Editing an antibody Fv against a heavy-metal-associated domain

Target, from a heavy-metal-associated domain-containing protein of Blautia sp.: NKTLVKVTVNVEGMMCGHCEAHVNKAIQAAFGAEDVVSSHENGTTVFSVPEKVDEAKVEEVIKEAGYEFKGITQE

Starting antibody Fv: VH: QVQLQQPGAELVKPGASVKLSCKASGYTFTKEVAHWVKQRPGRGLEWIGRINTAKGKVAYNEKFKSKATLTVDKPSSTAYMALSSLTSADSAVYYCARALYDEYYVLTYWGQGTTLTVSS VL: QAVVTQESALTTSPGETVTLTCRSSTGAIKDFNLVNWVQEKPDHLFTGLIGGMFERIPGVPARFSGSLIGDKAALTITGGQTEDEAIYFCALMRDGLMVFGGGTKLTVL

Co-folded model of the target and the binder:
Amino acid sequence: NKTLVKVTVNVEGMMCGHCEAHVNKAIQAAFGAEDVVSSHENGTTVFSVPEKVDEAKVEEVIKEAGYEFKGITQE
Amino acid sequence: QVQLQQPGAELVKPGASVKLSCKASGYTFTKEVAHWVKQRPGRGLEWIGRINTAKGKVAYNEKFKSKATLTVDKPSSTAYMALSSLTSADSAVYYCARALYDEYYVLTYWGQGTTLTVSS
Amino acid sequence: QAVVTQESALTTSPGETVTLTCRSSTGAIKDFNLVNWVQEKPDHLFTGLIGGMFERIPGVPARFSGSLIGDKAALTITGGQTEDEAIYFCALMRDGLMVFGGGTKLTVL
Repeated sequence: NKTLVKVTVNVEGMMCGHCEAHVNKAIQAAFGAEDVVSSHENGTTVFSVPEKVDEAKVEEVIKEAGYEFKGITQE
Repeated sequence: QVQLQQPGAELVKPGASVKLSCKASGYTFTKEVAHWVKQRPGRGLEWIGRINTAKGKVAYNEKFKSKATLTVDKPSSTAYMALSSLTSADSAVYYCARALYDEYYVLTYWGQGTTLTVSS
Repeated sequence: QAVVTQESALTTSPGETVTLTCRSSTGAIKDFNLVNWVQEKPDHLFTGLIGGMFERIPGVPARFSGSLIGDKAALTITGGQTEDEAIYFCALMRDGLMVFGGGTKLTVL
């Protein structure tokens, strides 16, 4: 039994729900993650994966989508 | 009807500073992003920076980080850009563009631009 | 730093369909990327046309549409009119920064 890794990304520049959807789509495309949830109010994107992700890759994905990467926590 | 009012022209001497204004009317100035854009003949458009009017957070094009300072005055619905240490390279038309609150950073409304002339 | 490339000039005729493209030097543009299209008419008159790559700004004529064609963002004018003669800029958001393309001068003859 493997416990999923919860990844929390601090993201700035999301203005509303469509920005959230765009960030969710970028994360899903890059990592195959399910249940990606972005909140422009909290400035976060949260998703779960079976193993820790490359944090530099997450930063690249966020920046490429148009937004600012401000930090990441994996637990 | 949303309108962005900018002064038509400013004439300044090299070494001086100037504060350009962009006043919005026709909507409530609560959740938007104000962008500033420089246009010189034959050089296209250069993005200078943006300010999130609700949170006051700014982002600058690195080229302009030591040249431009963006601020807002919420009660008057006015965005400002201060330009310092002016040289002839700063002579250009400067536009403000505003996105009403939405998810796209959409450049919906544009001012008519301020023509800045830096001349000795 | 990203470079955004557009055709320098295109010519069309009234009633014809023309497509302008916008390409990024840093890689393929994807459908989740933030792309604006703006129109510049004489006397420095700028008008927003498209936001978020696909969404026509309210009040913009229906003949203007935004799309993704392969790895490029595109602006299509279906049934172009003489008043569409203008310079068209795309702008791409990356890392919280906006990058303009060089602009496409559209001539309608």

The site has two parts. The antibody's heavy chain meets target loop residue M15 and the nearby helical H18, while its light chain covers target H22, K25 and A26 and the stretch from K63 to Y67, where a helix ends in a loop. Numbering is sequential along each chain. All structures and outcomes here come from computation, not experiment.

Could light-chain M93L give the binder a tighter hold on the target?

Prediction: Yes, a much tighter hold, and this becomes the best design so far. In CDR-L3, methionine rests against target G66, whereas leucine reaches both G66 and Y67. Its compact, branched shape may fit this loop better. Other contacts shift too: heavy-chain R50 and Y104 settle against target M15, and R50 gives up a salt bridge to target E68.

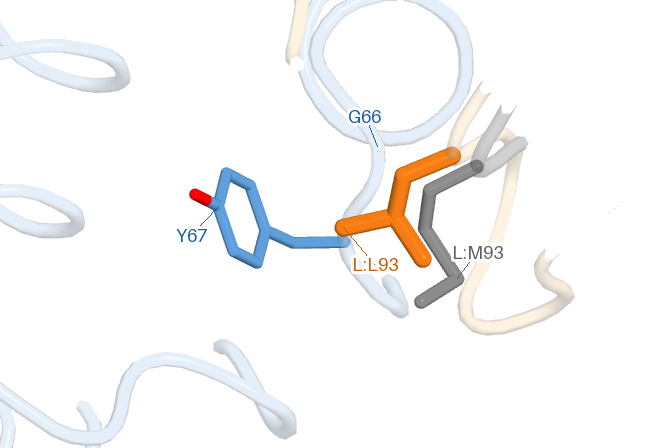
Light-chain M93L beside target G66 and Y67, with the old side chain gray, the new one orange and target residues blue. Throughout, dashed lines are the polar contacts of just the one model drawn; a bond that most other predictions lack is treated as absent in the text.

Is combining heavy-chain Y105E with light-chain T26A and L93M harmful or helpful to the complex?

Prediction: Very harmful. Heavy-chain Y105 hydrogen-bonds to the backbone of target G13 and lies against M15 and C19; glutamate retains only C19. Light-chain L93M undoes the previous edit and loses target Y67, while T26A removes a glancing contact with E64. Losing the tyrosine and the leucine may both matter.

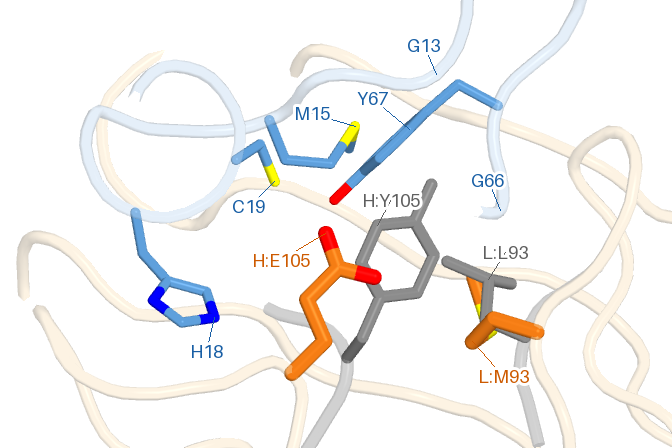
Heavy-chain Y105E and light-chain L93M with target G13, M15, C19, G66 and Y67.

Is the design with heavy-chain Y105S and light-chain R94I worth pursuing for binding?

Prediction: No, it binds far worse. Serine is probably too short to cover target M15 and C19 as tyrosine does, and isoleucine removes a positive charge beside target E64. The antibody cannot be placed reliably, however, so the new contacts are unknown.

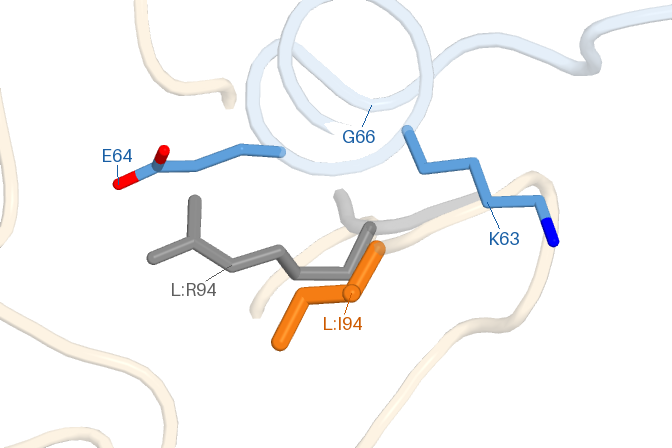
Light-chain R94I with target K63, E64 and G66.

Would you keep or drop the design with heavy-chain D102I and Y104M and light-chain G96L?

Prediction: Drop it; binding suffers badly. Heavy-chain I102 keeps a backbone hydrogen bond to target H18 and adds packing there, while M104 holds target M15 but loses C16. Light-chain L96 gains target E12, G13, Y67 and E68. Added contacts evidently need not help, and no single edit can be blamed.

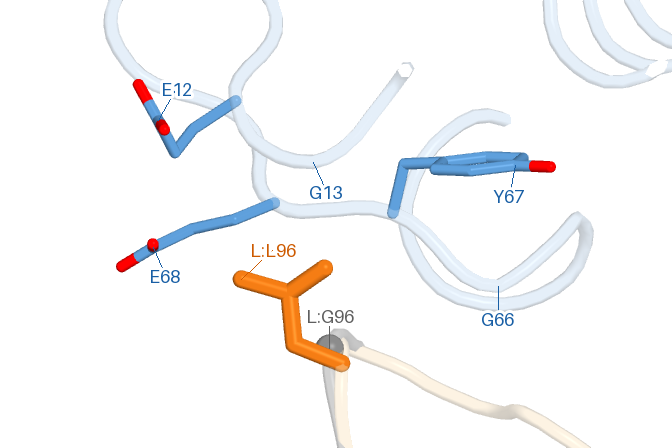
Light-chain G96L with target E12, G13, G66, Y67 and E68.

Is light-chain D95N favourable or unfavourable for binding?

Prediction: Neither; it looks neutral, so aspartate stays. Both residues lean on target K63 and form backbone-to-backbone hydrogen bonds with K63 and G66. Such bonds need no side-chain charge, which probably lets the similarly sized amide stand in.

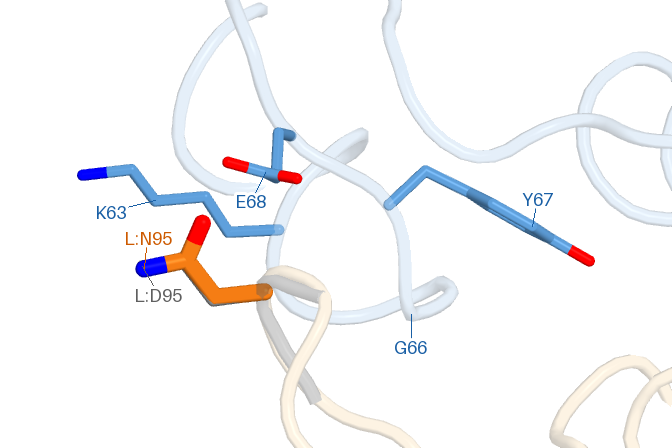
Light-chain D95N with target K63 and G66.

Does heavy-chain Y104N make this a better binder?

Prediction: No, a worse one. This CDR-H3 tyrosine lies across target M15 and C16, while asparagine touches only M15. A short polar amide seems a poor cover for these two sulfur-containing, largely nonpolar side chains. The earlier methionine at this position also misses C16.

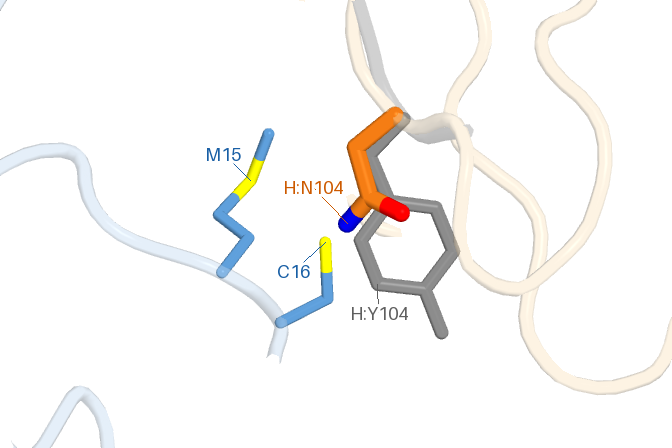
Heavy-chain Y104N with target M15 and C16.

Could light-chain F32G with G96N tighten the binder's hold?

Prediction: No, the hold is much looser. In CDR-L1, the F32 ring covers target H22, K25, A26 and A65; glycine keeps only the backbone hydrogen bond to H22. Light-chain N96 preserves the backbone bond to target G66, but the antibody shifts on the site. Stripping away the ring is a plausible cause, though it is not tested alone.

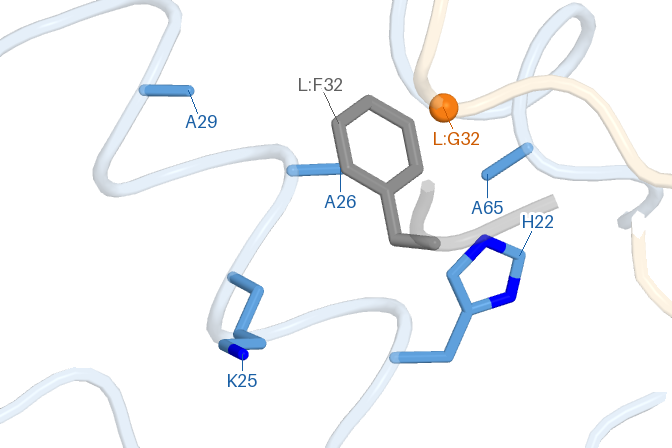
Light-chain F32G with target H22, K25, A26 and A65.

Are heavy-chain K57P and Y104P plus light-chain F32Y harmful or helpful to the complex?

Prediction: Helpful, and all three join the best design so far. Heavy-chain P104 keeps both target M15 and C16 covered, and its nonpolar ring may stiffen CDR-H3. Heavy-chain P57 gives up only a faint contact with target E12. Light-chain Y32 retains target K25 and A26 but loses H22 and A65, so the contacts alone do not explain the gain.

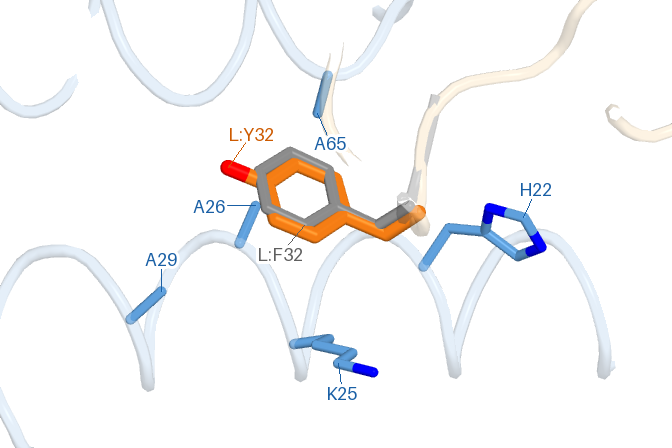
Light-chain F32Y with target H22, K25, A26 and A65.

Is the design with heavy-chain V33Y and light-chain T26H and D95T worth pursuing?

Prediction: No, it binds far worse. Heavy-chain Y33 meets target M15 more fully than valine does, and light-chain position 26 still only grazes target E64. Light-chain T95 loses the backbone bond, packing and salt bridge that aspartate makes with target K63. That loss may be costly, although the added bulk elsewhere could contribute.

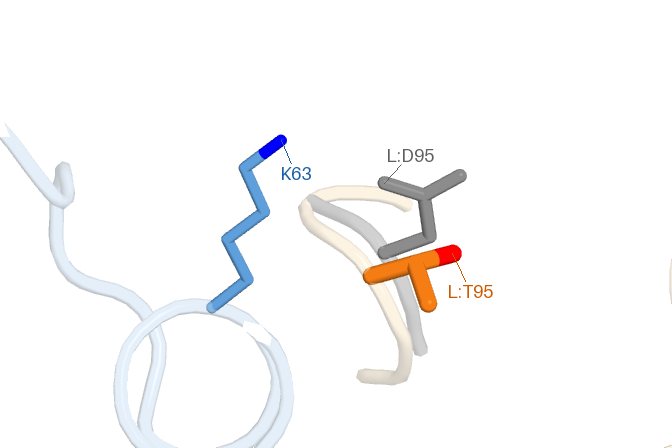
Light-chain D95T near target K63, with the old binder laid onto the new pose.

Would you keep or drop light-chain N33S, D95N and G96N together?

Prediction: Either way; binding hardly shifts, and the edits are not carried forward. Serine loses the hydrogen bond to the backbone of target E64. Light-chain N95 loses the salt bridge to target K63 but keeps the backbone bond, and N96 adds contact with target E68. Gains elsewhere, including a salt bridge from light-chain R94 to target E60, may offset the losses.

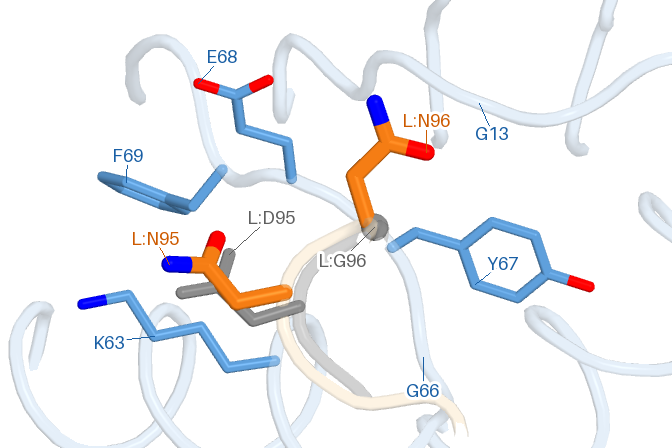
Light-chain D95N and G96N with target K63, G66 and E68.

Is light-chain R94K favourable or unfavourable for binding?

Prediction: Neither; it looks neutral, and arginine stays. Lysine likewise rests on target E64 and hydrogen-bonds to its backbone, adding a salt bridge that brings no clear benefit. Either long, positive side chain appears to suit this acidic spot.

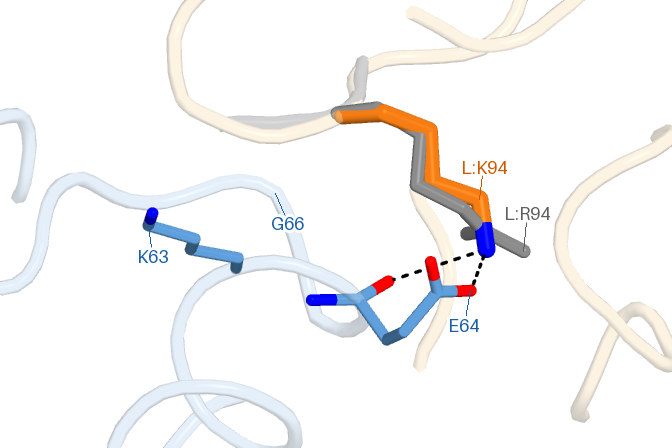
Light-chain R94K with target K63, E64 and G66.

Does light-chain D95N make a better binder of the best design so far, now that it carries the two prolines?

Prediction: No, it is about the same, and aspartate again stays. This time the edit removes a salt bridge to target K63, while the backbone bond and packing survive. Those contacts seem to matter more than the charge.

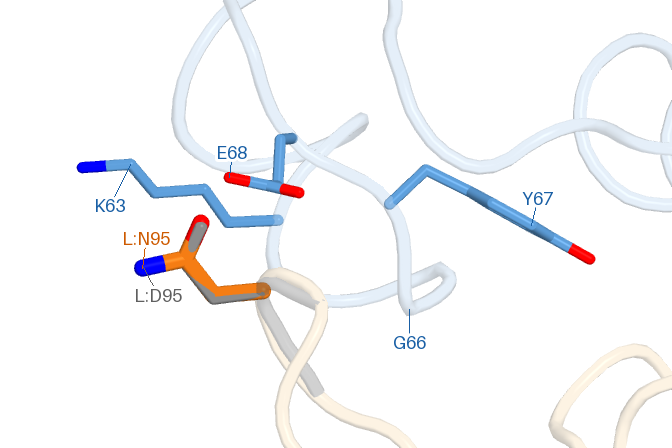
Light-chain D95N with target K63, G66, Y67 and E68.

Could light-chain Y32I with L34I give the binder a tighter hold?

Prediction: Yes, a tighter hold, and both edits are carried forward. Light-chain I32 keeps target A26, trades K25 for E64 and restores the backbone hydrogen bond to H22. Light-chain I34 sits against target H22 as leucine does. Nearby, light-chain K30 and R94 gain salt bridges to target E64 and E60 respectively, while the D31 bridge to target K25 goes. Together, the isoleucines may seat CDR-L1 better against the helices.

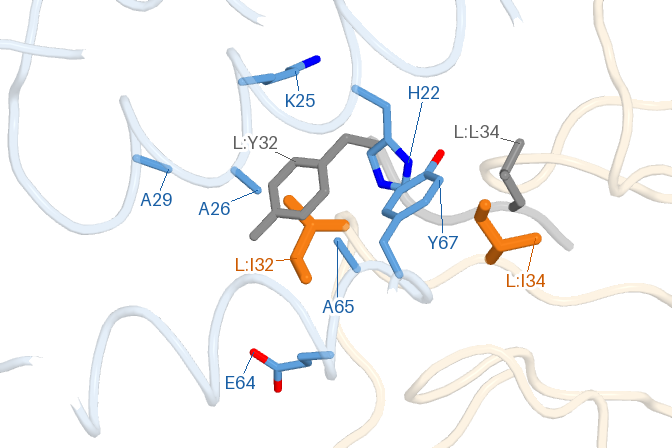
Light-chain Y32I and L34I with target H22, K25, A26 and E64.

Is heavy-chain K31G harmful or helpful to the complex?

Prediction: Neither; it is roughly neutral and is not adopted. Neither lysine nor glycine makes lasting contact with the target from this CDR-H1 position, which probably explains the tolerance. Heavy-chain E103 regains a hydrogen bond to target H18, to no clear advantage.

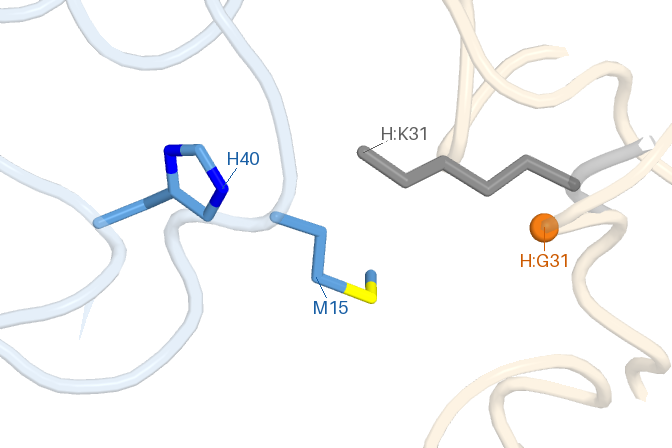
Heavy-chain K31G with target M15 and H40.

Is the design with heavy-chain R50K and light-chain L93M and D95L worth pursuing?

Prediction: No, it binds far worse. Beforehand, these positions contact target M15, G66 and K63 respectively; afterwards, no dependable arrangement of the complex emerges. Reversing the helpful edit at light-chain 93 and putting a nonpolar leucine beside target K63 are both suspects, but the cause is unresolved.

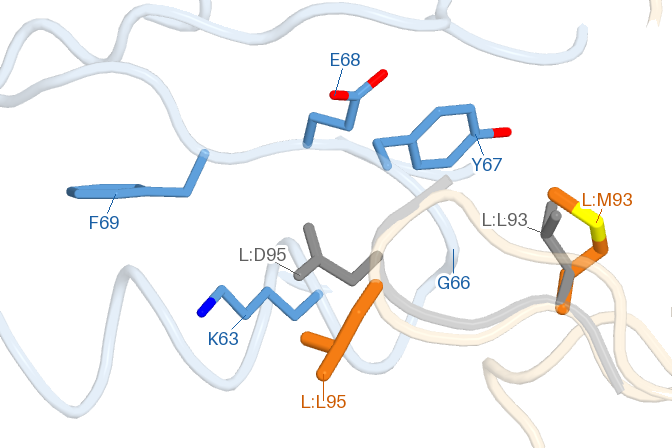
Light-chain D95L and L93M near target K63, G66 and Y67, with the variant laid onto the earlier design's pose.

Would you keep the light-chain N33K design or drop it?

Prediction: Drop it; binding suffers greatly. Asparagine hydrogen-bonds to the backbone of target E64, whereas lysine lies against target H22, and light-chain K30 loses its salt bridge to E64. Serine also loses that hydrogen bond in an earlier, neutral design, so lysine's length or charge may be the larger problem.

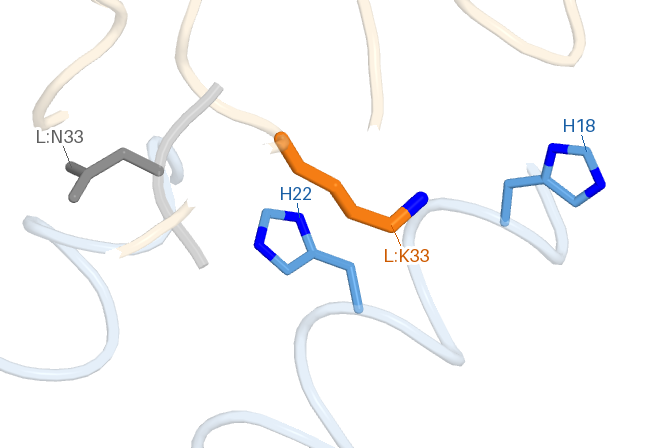
Light-chain N33K near target H18 and H22, with the old binder laid onto the new pose.

The best design overall differs from the start by heavy-chain K57P and Y104P and light-chain F32I, L34I and M93L. It is predicted to bind far better, with a confidently modelled interface.

Its sequence: VH: QVQLQQPGAELVKPGASVKLSCKASGYTFTKEVAHWVKQRPGRGLEWIGRINTAKGPVAYNEKFKSKATLTVDKPSSTAYMALSSLTSADSAVYYCARALYDEPYVLTYWGQGTTLTVSS VL: QAVVTQESALTTSPGETVTLTCRSSTGAIKDINIVNWVQEKPDHLFTGLIGGMFERIPGVPARFSGSLIGDKAALTITGGQTEDEAIYFCALLRDGLMVFGGGTKLTVL

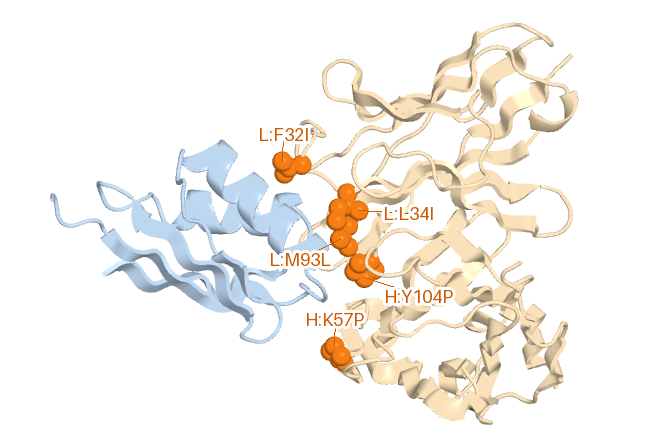
The whole final complex, with the target pale blue, the binder pale orange and side chains that differ from the start as orange spheres.

What does this target want from a binder? Around target M15, C16 and C19, the predictions favour largely nonpolar cover: proline at heavy-chain 104, beside a tyrosine at 105 that also bonds to the backbone of target G13. Against target G66 they favour leucine over methionine at light-chain 93, the only gain traced to a single edit. By target H22 and A26, they favour isoleucines at light-chain 32 and 34, tested as a pair.

Along target K63 to G66, the predictions favour hydrogen bonds to the backbone from light-chain N33, D95 and G96, with asparagine equally acceptable at 95. Positive side chains at light-chain 30 and 94 complement target E64 and E60. The clearest edits to avoid are heavy-chain Y104N and light-chain N33K, each predicted to weaken binding alone. Replacing heavy-chain Y105, shrinking light-chain 32 to glycine, and placing threonine or leucine at light-chain 95 or leucine at 96 also look risky, though that evidence comes only from combined edits.